# Mutating a minibinder against a dephospho-CoA kinase domain protein

The target is dephospho-CoA kinase/protein folding accessory domain-containing protein.

Target sequence: MFQALENRLVMESGMETPGQRVQRVVQEEIVIFDYDPAWPESFRREKDHLVSCLPGDLIRRIEHFGSTAVPGMAAKPIVDMLVEVADLQATRARIAPVLEAQGYEYFWRPTHGDDGPPFYAWFIKRDPQTGARTHHIHMVEGHFTEHWDRLLFRDYLIEHPEVAREYGALKMRLASAWSRDRAAYTRGKTEFIVSVTASCLKEK

Starting binder sequence: MSSSELLSKLIKELLKELKKKFEEDYPDFDEESNEEYKEAVKDLQKVFEEFVKENNVSEENARALRRVLMLFIFYQMGGM

Structure prediction before any mutation:
Amino acid sequence: MFQALENRLVMESGMETPGQRVQRVVQEEIVIFDYDPAWPESFRREKDHLVSCLPGDLIRRIEHFGSTAVPGMAAKPIVDMLVEVADLQATRARIAPVLEAQGYEYFWRPTHGDDGPPFYAWFIKRDPQTGARTHHIHMVEGHFTEHWDRLLFRDYLIEHPEVAREYGALKMRLASAWSRDRAAYTRGKTEFIVSVTASCLKEK
Amino acid sequence: MSSSELLSKLIKELLKELKKKFEEDYPDFDEESNEEYKEAVKDLQKVFEEFVKENNVSEENARALRRVLMLFIFYQMGGM
């Protein structure tokens, strides 16, 4: 909702230059980029930053996941990071204020809707020049298996490059066909997500 | 039916119900809306709970099916 409203306002204002290209890309449009080898570097730089400014006793592991973690796969240019924290409640007191002071957007989200724990911490980092999201940072404890299962999907795609290419191509086709219809884009992925989910859990 | 075959069938049937619910009730789903995401997760959790109950799913298989639910949520609805 907020992003869709911002997209509309950008188009109406005619804002320009690198922001003009963002206007075509962001305003009511879904944009899938060819794989960018700079995505792993973007992950490493953010990982180094988090390690440098967050309490070392809380940070146990930082993983790159999502489509940008799969070599050769077309994706939205948003780096997904999964951080294992020693104590999720301590994250609210000792991590969230540090990142918010640096301009990160912070969310405390239930894993299973609003029915209670488990929760997780979620942060959005944006490019200060363009406002575009660059990183989604998810913080959970190591025993929240459901969150860590997201690495299984990543690993499956890495181990099956033909499936990864198919997914990237599907996303490209959907974005081309439905660039201004996020719902149609999302629905177009469903059959593929169902198939891969069944396959990656069966192998485990 | 073997244990492995039963689980595979349950996975396919659950994913079918999740797909149906999501497509019918969230035709205009905005993956970037935190509020819609939370509402959809809640509804899909209910679909899962009813599925487990109606199919007399064992505790062991229910744990496996919850992994299916969460992967569907994260990849279908989480912008991945």

All structures and outcomes here are computed predictions, and none is measured in an assay.

## Round 1: R67H

With R67H, the modelled complex seems about as tightly bound as before. On binder helix 3, R67 forms a salt bridge with target D149 and rests against target L201. Histidine keeps both partners, reaching the aspartate through a hydrogen bond, so a full positive charge may be unnecessary. The starting design remains the parent.

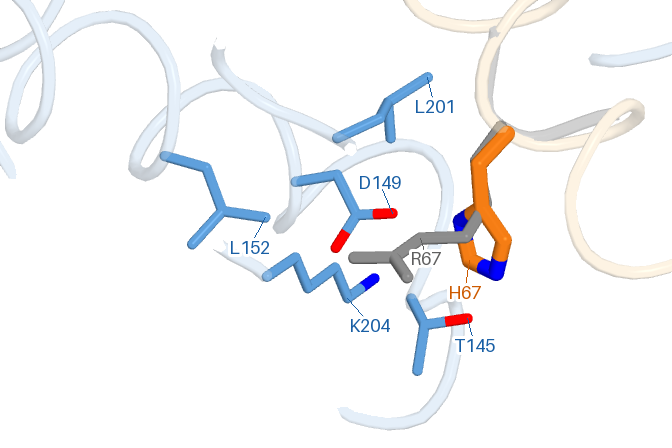
R67H near target D149 and L201, with the old side chain gray, the new one orange and target residues blue. Here and below, any dashes link polar atoms that lie close in one sampled model; only those that persist from model to model count as bonds in the text.

## Round 2: R67Y

After R67Y, the binder is predicted to hold the target more loosely than the parent does. Tyrosine touches target D149 and L201 but makes neither a salt bridge nor a hydrogen bond. Together with the histidine result, this suggests that the carboxylate needs a well-placed polar partner. R67 stays.

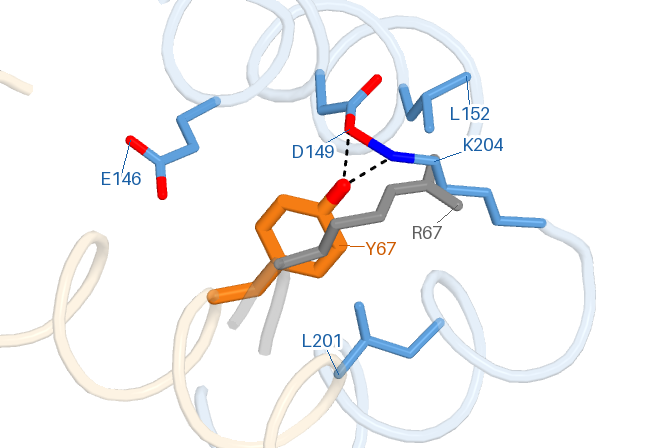
R67Y beside target D149 and L201.

## Round 3: L15Q

One would expect the L15Q variant to bind far more weakly than the parent. L15, on binder helix 1, lies against target V194, and with glutamine the binder cannot be placed reliably. A polar amide may spoil this hydrophobic contact or the binder's own packing. The mutation is dropped.

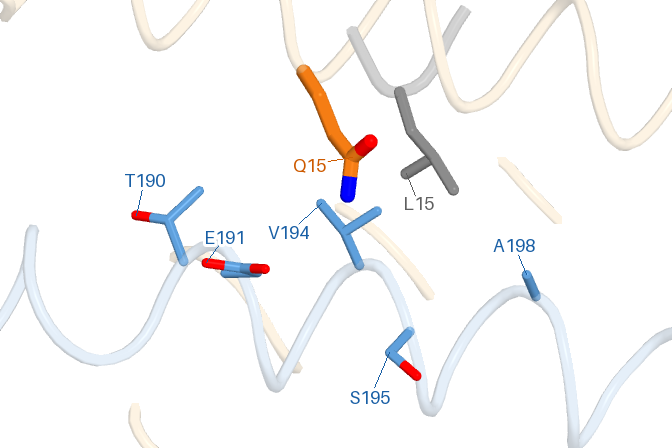
L15Q laid onto the parent's pose, near target T190, V194 and A198.

## Round 4: K38P+Y75H+Q76M

With K38P+Y75H+Q76M, the predicted complex seems roughly as tight as the parent's. On binder helix 2, proline preserves the contact with target P110. On helix 3, H75 still meets target I193 but gives up target F153 and R150, including a hydrogen bond to the arginine's backbone. M76 trades hydrogen bonds to target T186 and T190 for packing against T186.

Elsewhere, binder S8 and Y37 gain hydrogen bonds while N34 loses its bond to target R109. Gains and losses may cancel, and the parent is unchanged.

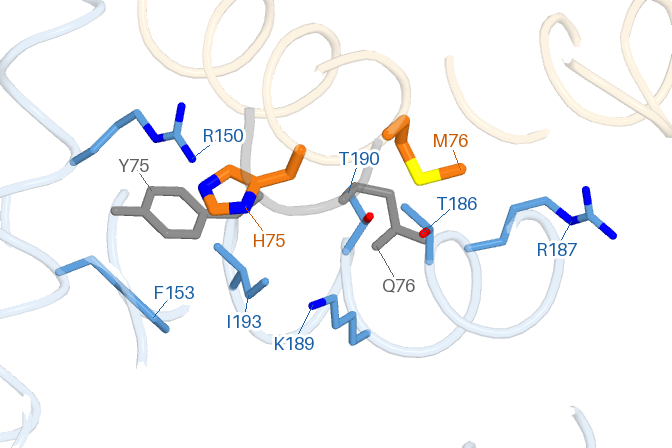
Y75H and Q76M among target R150, F153, T186, T190 and I193.

## Round 5: E31L

After E31L, the binder's computed grip is much looser than the parent's. E31 sits in a binder loop and forms a salt bridge with target K76. Leucine cannot make that pairing, and the variant has no dependable bound arrangement. The loop probably benefits from an acid here, and E31 stays.

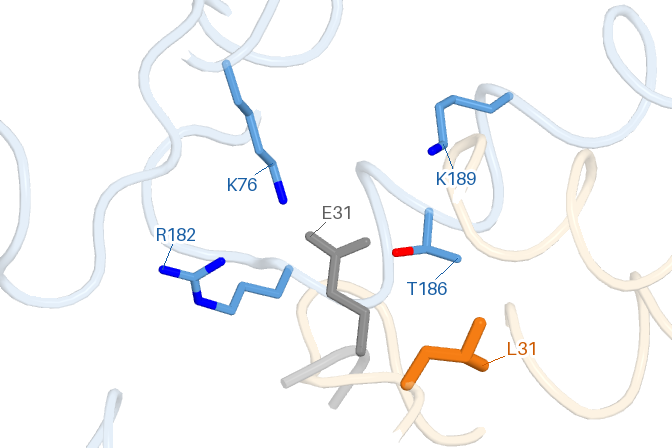
E31L laid onto the parent's pose, near target K76 and R182.

## Round 6: Y75Q

One would expect the Y75Q variant to bind more tightly than the parent. Like histidine earlier, glutamine retains target I193 and lets go of target R150 and F153. Binder Y37 gains a hydrogen bond to the backbone of target T111.

The local losses do not explain the improvement, though a smaller side chain may let the binder settle differently. Any similar benefit from histidine could have been masked by its companion mutations. Y75Q is carried forward.

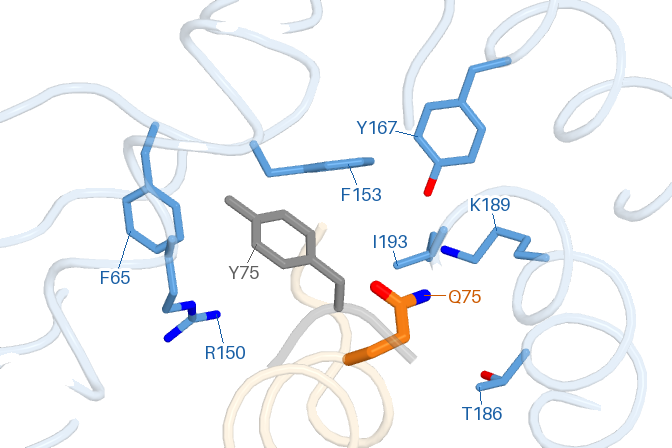
Y75Q beside target R150, F153 and I193.

## Round 7: E23R+K38R+M70L

With E23R+K38R+M70L, the modelled complex seems more loosely bound. On binder helix 1, E23R removes a salt bridge to target R187 and puts a positive side chain against it. K38R preserves packing with target P110 and a salt bridge to target D115. On helix 3, M70L keeps target T111 and E146 but loses H112.

Binder Y37 also loses its new hydrogen bond. Charge reversal is a plausible cause, but no mutation is tested alone, and all three are dropped.

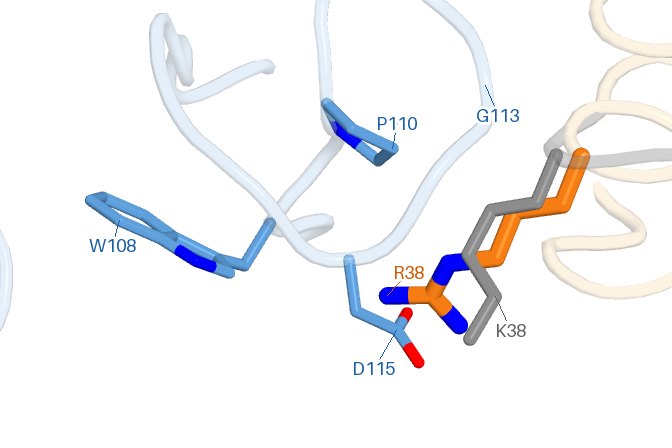
K38R near target P110 and D115.

## Round 8: F72Y

After F72Y, the binder is predicted to hold on about as tightly as the parent does. F72, on binder helix 3, only grazes target T190, whereas tyrosine packs against it. The added hydroxyl finds no hydrogen bond with the target, which may be why closer contact brings no clear benefit. The parent stands.

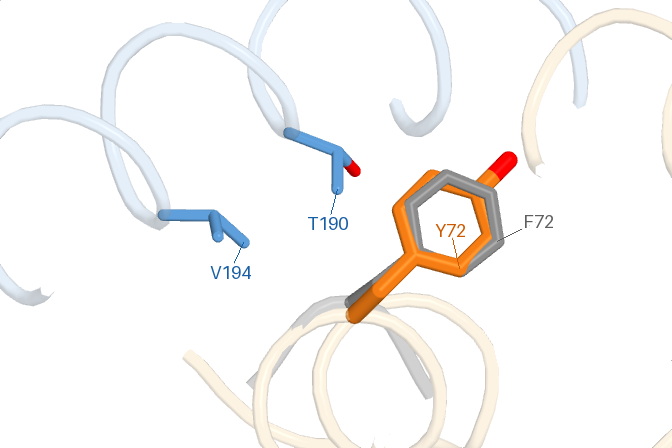
F72Y beside target T190 and V194.

## Round 9: I11Q

Compared with the parent, the I11Q variant is expected to bind more tightly. On binder helix 1, isoleucine sits against target A198, which glutamine hardly reaches. The gain may arise elsewhere: binder L15 now touches target E191, binder K19 forms a salt bridge with that glutamate, and the backbone of binder P27 hydrogen-bonds to target R187. I11Q joins Y75Q in the parent.

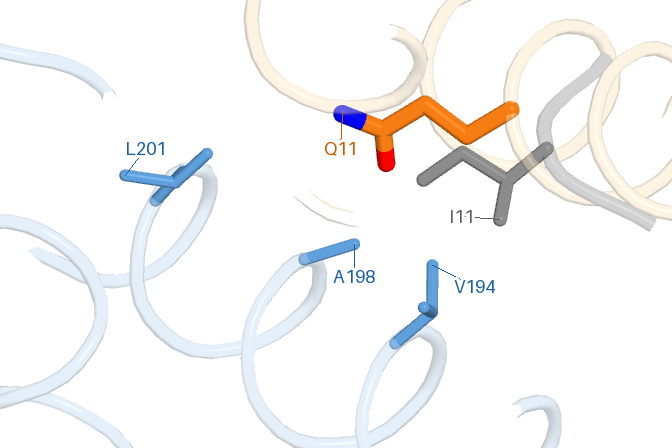
I11Q near target V194, A198 and L201.

## Round 10: F74Y

With F74Y, the computed complex seems looser. F74, on binder helix 3, nestles among target T111, Y120, F144, E146 and H147. Tyrosine adds a hydrogen bond to target H147 and a contact with R150, but leaves T111 and F144. The hydroxyl may displace the ring or be costly to bury. F74 stays.

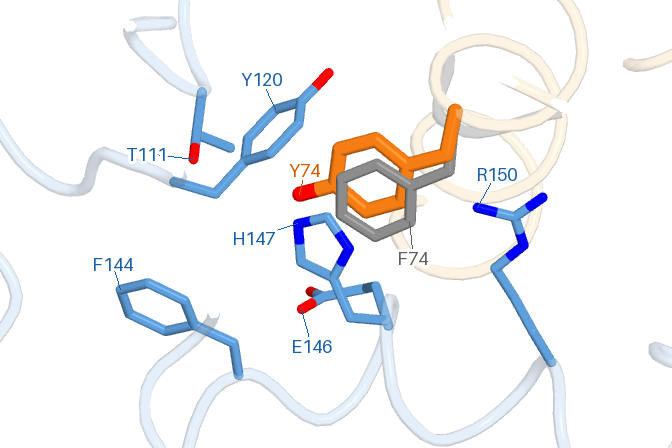
F74Y among target T111, Y120, F144, E146, H147 and R150.

## Round 11: S8Q+P27V+M70S

After S8Q+P27V+M70S, the modelled binder holds on far more loosely than the parent does. Position 8, on binder helix 1, only brushes target K202 with either residue. In the loop, P27V loses the backbone hydrogen bond to target R187 and just skims target A183. M70S still contacts target E146, with a much smaller side chain.

The binder also shifts on the target. Lost loop rigidity or lost hydrophobic bulk could contribute, but their effects cannot be separated. None is kept.

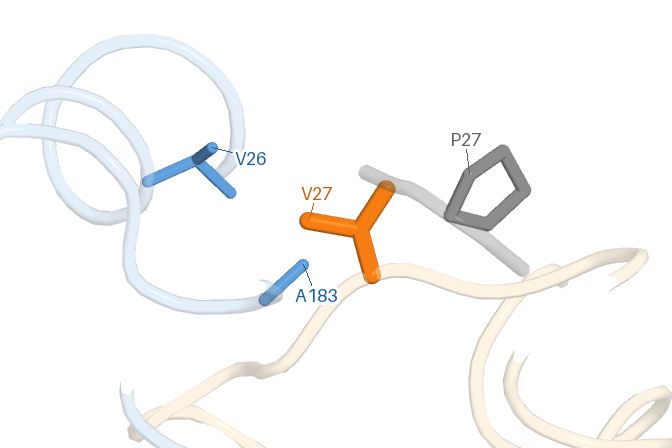
P27V near target V26 and A183, with the old binder laid onto the new pose.

## Round 12: K38H+L71V+M80E

One would expect K38H+L71V+M80E to bind much more weakly than the parent. H38 still touches target P110. On binder helix 3, L71V keeps target V194 but exchanges T197 for I193. At the binder's C terminus, M80E replaces packing against target F65, H138 and R150 with a hydrogen bond to target S67 and salt bridges to target K171 and K189.

These polar bonds may not repay the lost packing and the cost of desolvating a charge, although no single mutation can be blamed. The parent is retained.

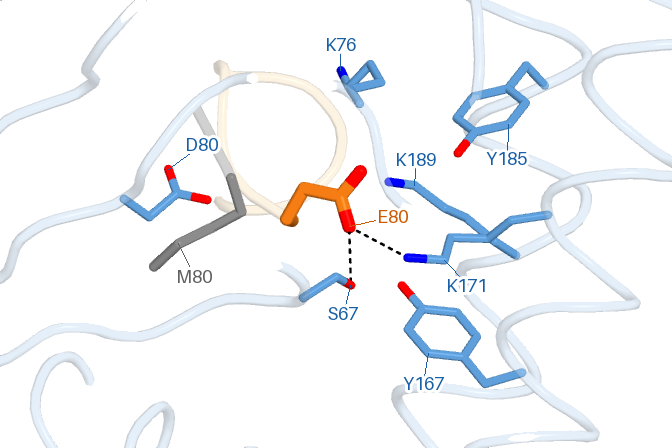
M80E near target S67, K171 and K189.

## Round 13: G79R

With G79R, the predicted complex seems far more loosely bound. In the binder's tail, the G79 backbone hydrogen-bonds to target W122, H136 and H138. With arginine, the backbone bonds to target R150 instead, the positive side chain approaches target R109, and the binder moves. Crowding and charge repulsion are both plausible causes. G79 stays.

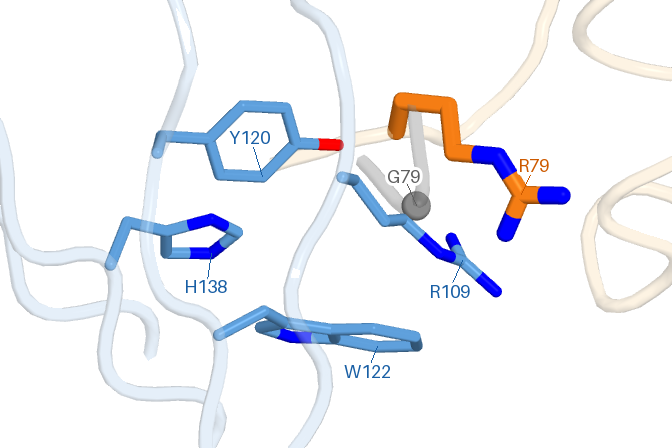
G79R beside target R109, W122 and H138.

## Round 14: E31D+F72H+G78Y

After E31D+F72H+G78Y, the binder is predicted to hold the target more tightly than the parent does. D31 keeps a backbone hydrogen bond to target R109 and a salt bridge to target R133, while losing target W122 and R182. H72 leaves target T190 and has no stable partner.

At the end of binder helix 3, G78 makes only glancing contacts. Y78 packs against target Y120, W122 and H138 and hydrogen-bonds to target R109 and Y120. A polar ring plausibly suits this aromatic patch, but the binder also repositions, and the gain belongs to the combination. All three are carried forward.

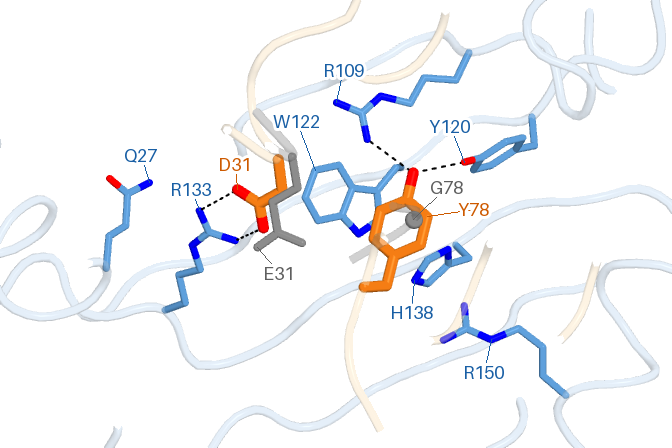
G78Y and E31D with target R109, Y120, W122, R133 and H138.

## Round 15: N34W

One would expect the N34W variant to bind far more weakly than the parent. N34, on binder helix 2, hydrogen-bonds to target R109 and the backbone of target W108. With tryptophan, no trustworthy placement emerges. The bulky indole probably cannot reproduce the small amide's bonding geometry. N34 stays.

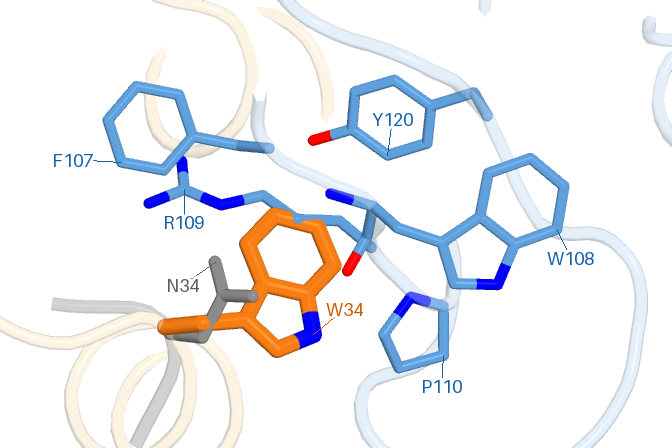
N34W laid onto the parent's pose, near target W108 and R109.

## The resulting design

The best design is the round 14 variant, carrying I11Q+E31D+F72H+Y75Q+G78Y. Its interface is modelled with confidence, and it is predicted to bind far more tightly than the start.

Final binder sequence: MSSSELLSKLQKELLKELKKKFEEDYPDFDDESNEEYKEAVKDLQKVFEEFVKENNVSEENARALRRVLMLHIFQQMYGM

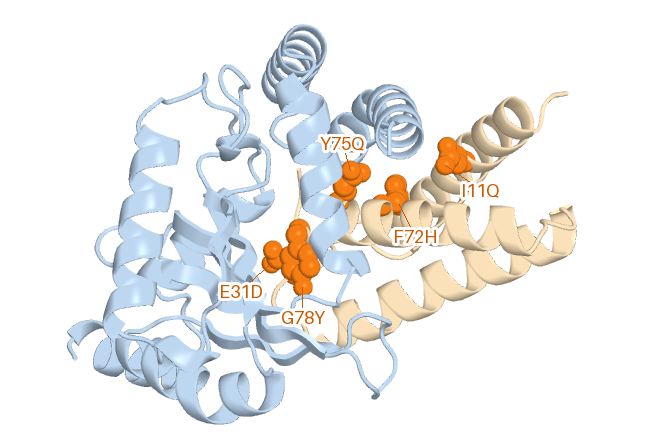
The whole final complex, with the target pale blue, the binder pale orange and side chains that differ from the start as orange spheres.

## What this target wants

Along the target helix bearing V194, T197 and L201, the predictions favor hydrophobic packing, supplied by binder L15, V68 and L71. The evidence is most direct for L15. Yet glutamine is preferred over the original residues at binder positions 11 and 75, despite making less contact. Binder position 67 does best with arginine or histidine bonding to target D149, and position 74 prefers phenylalanine to tyrosine.

Around target W108, R109 and R133, the predictions favor an acid at binder position 31 and a small amide at 34, with binder Y37 hydrogen-bonding nearby. Tyrosine at binder position 78 appears to suit target Y120, W122 and H138, though it is tested only in combination.

The substitutions to avoid most are L15Q, E31L, N34W and G79R, each of which sharply weakens predicted binding on its own. Changes at binder E23, P27, M70, L71 and M80 deserve caution, with evidence only from combined mutations. Throughout, a new hydrogen bond or salt bridge has to be weighed against the packing it displaces.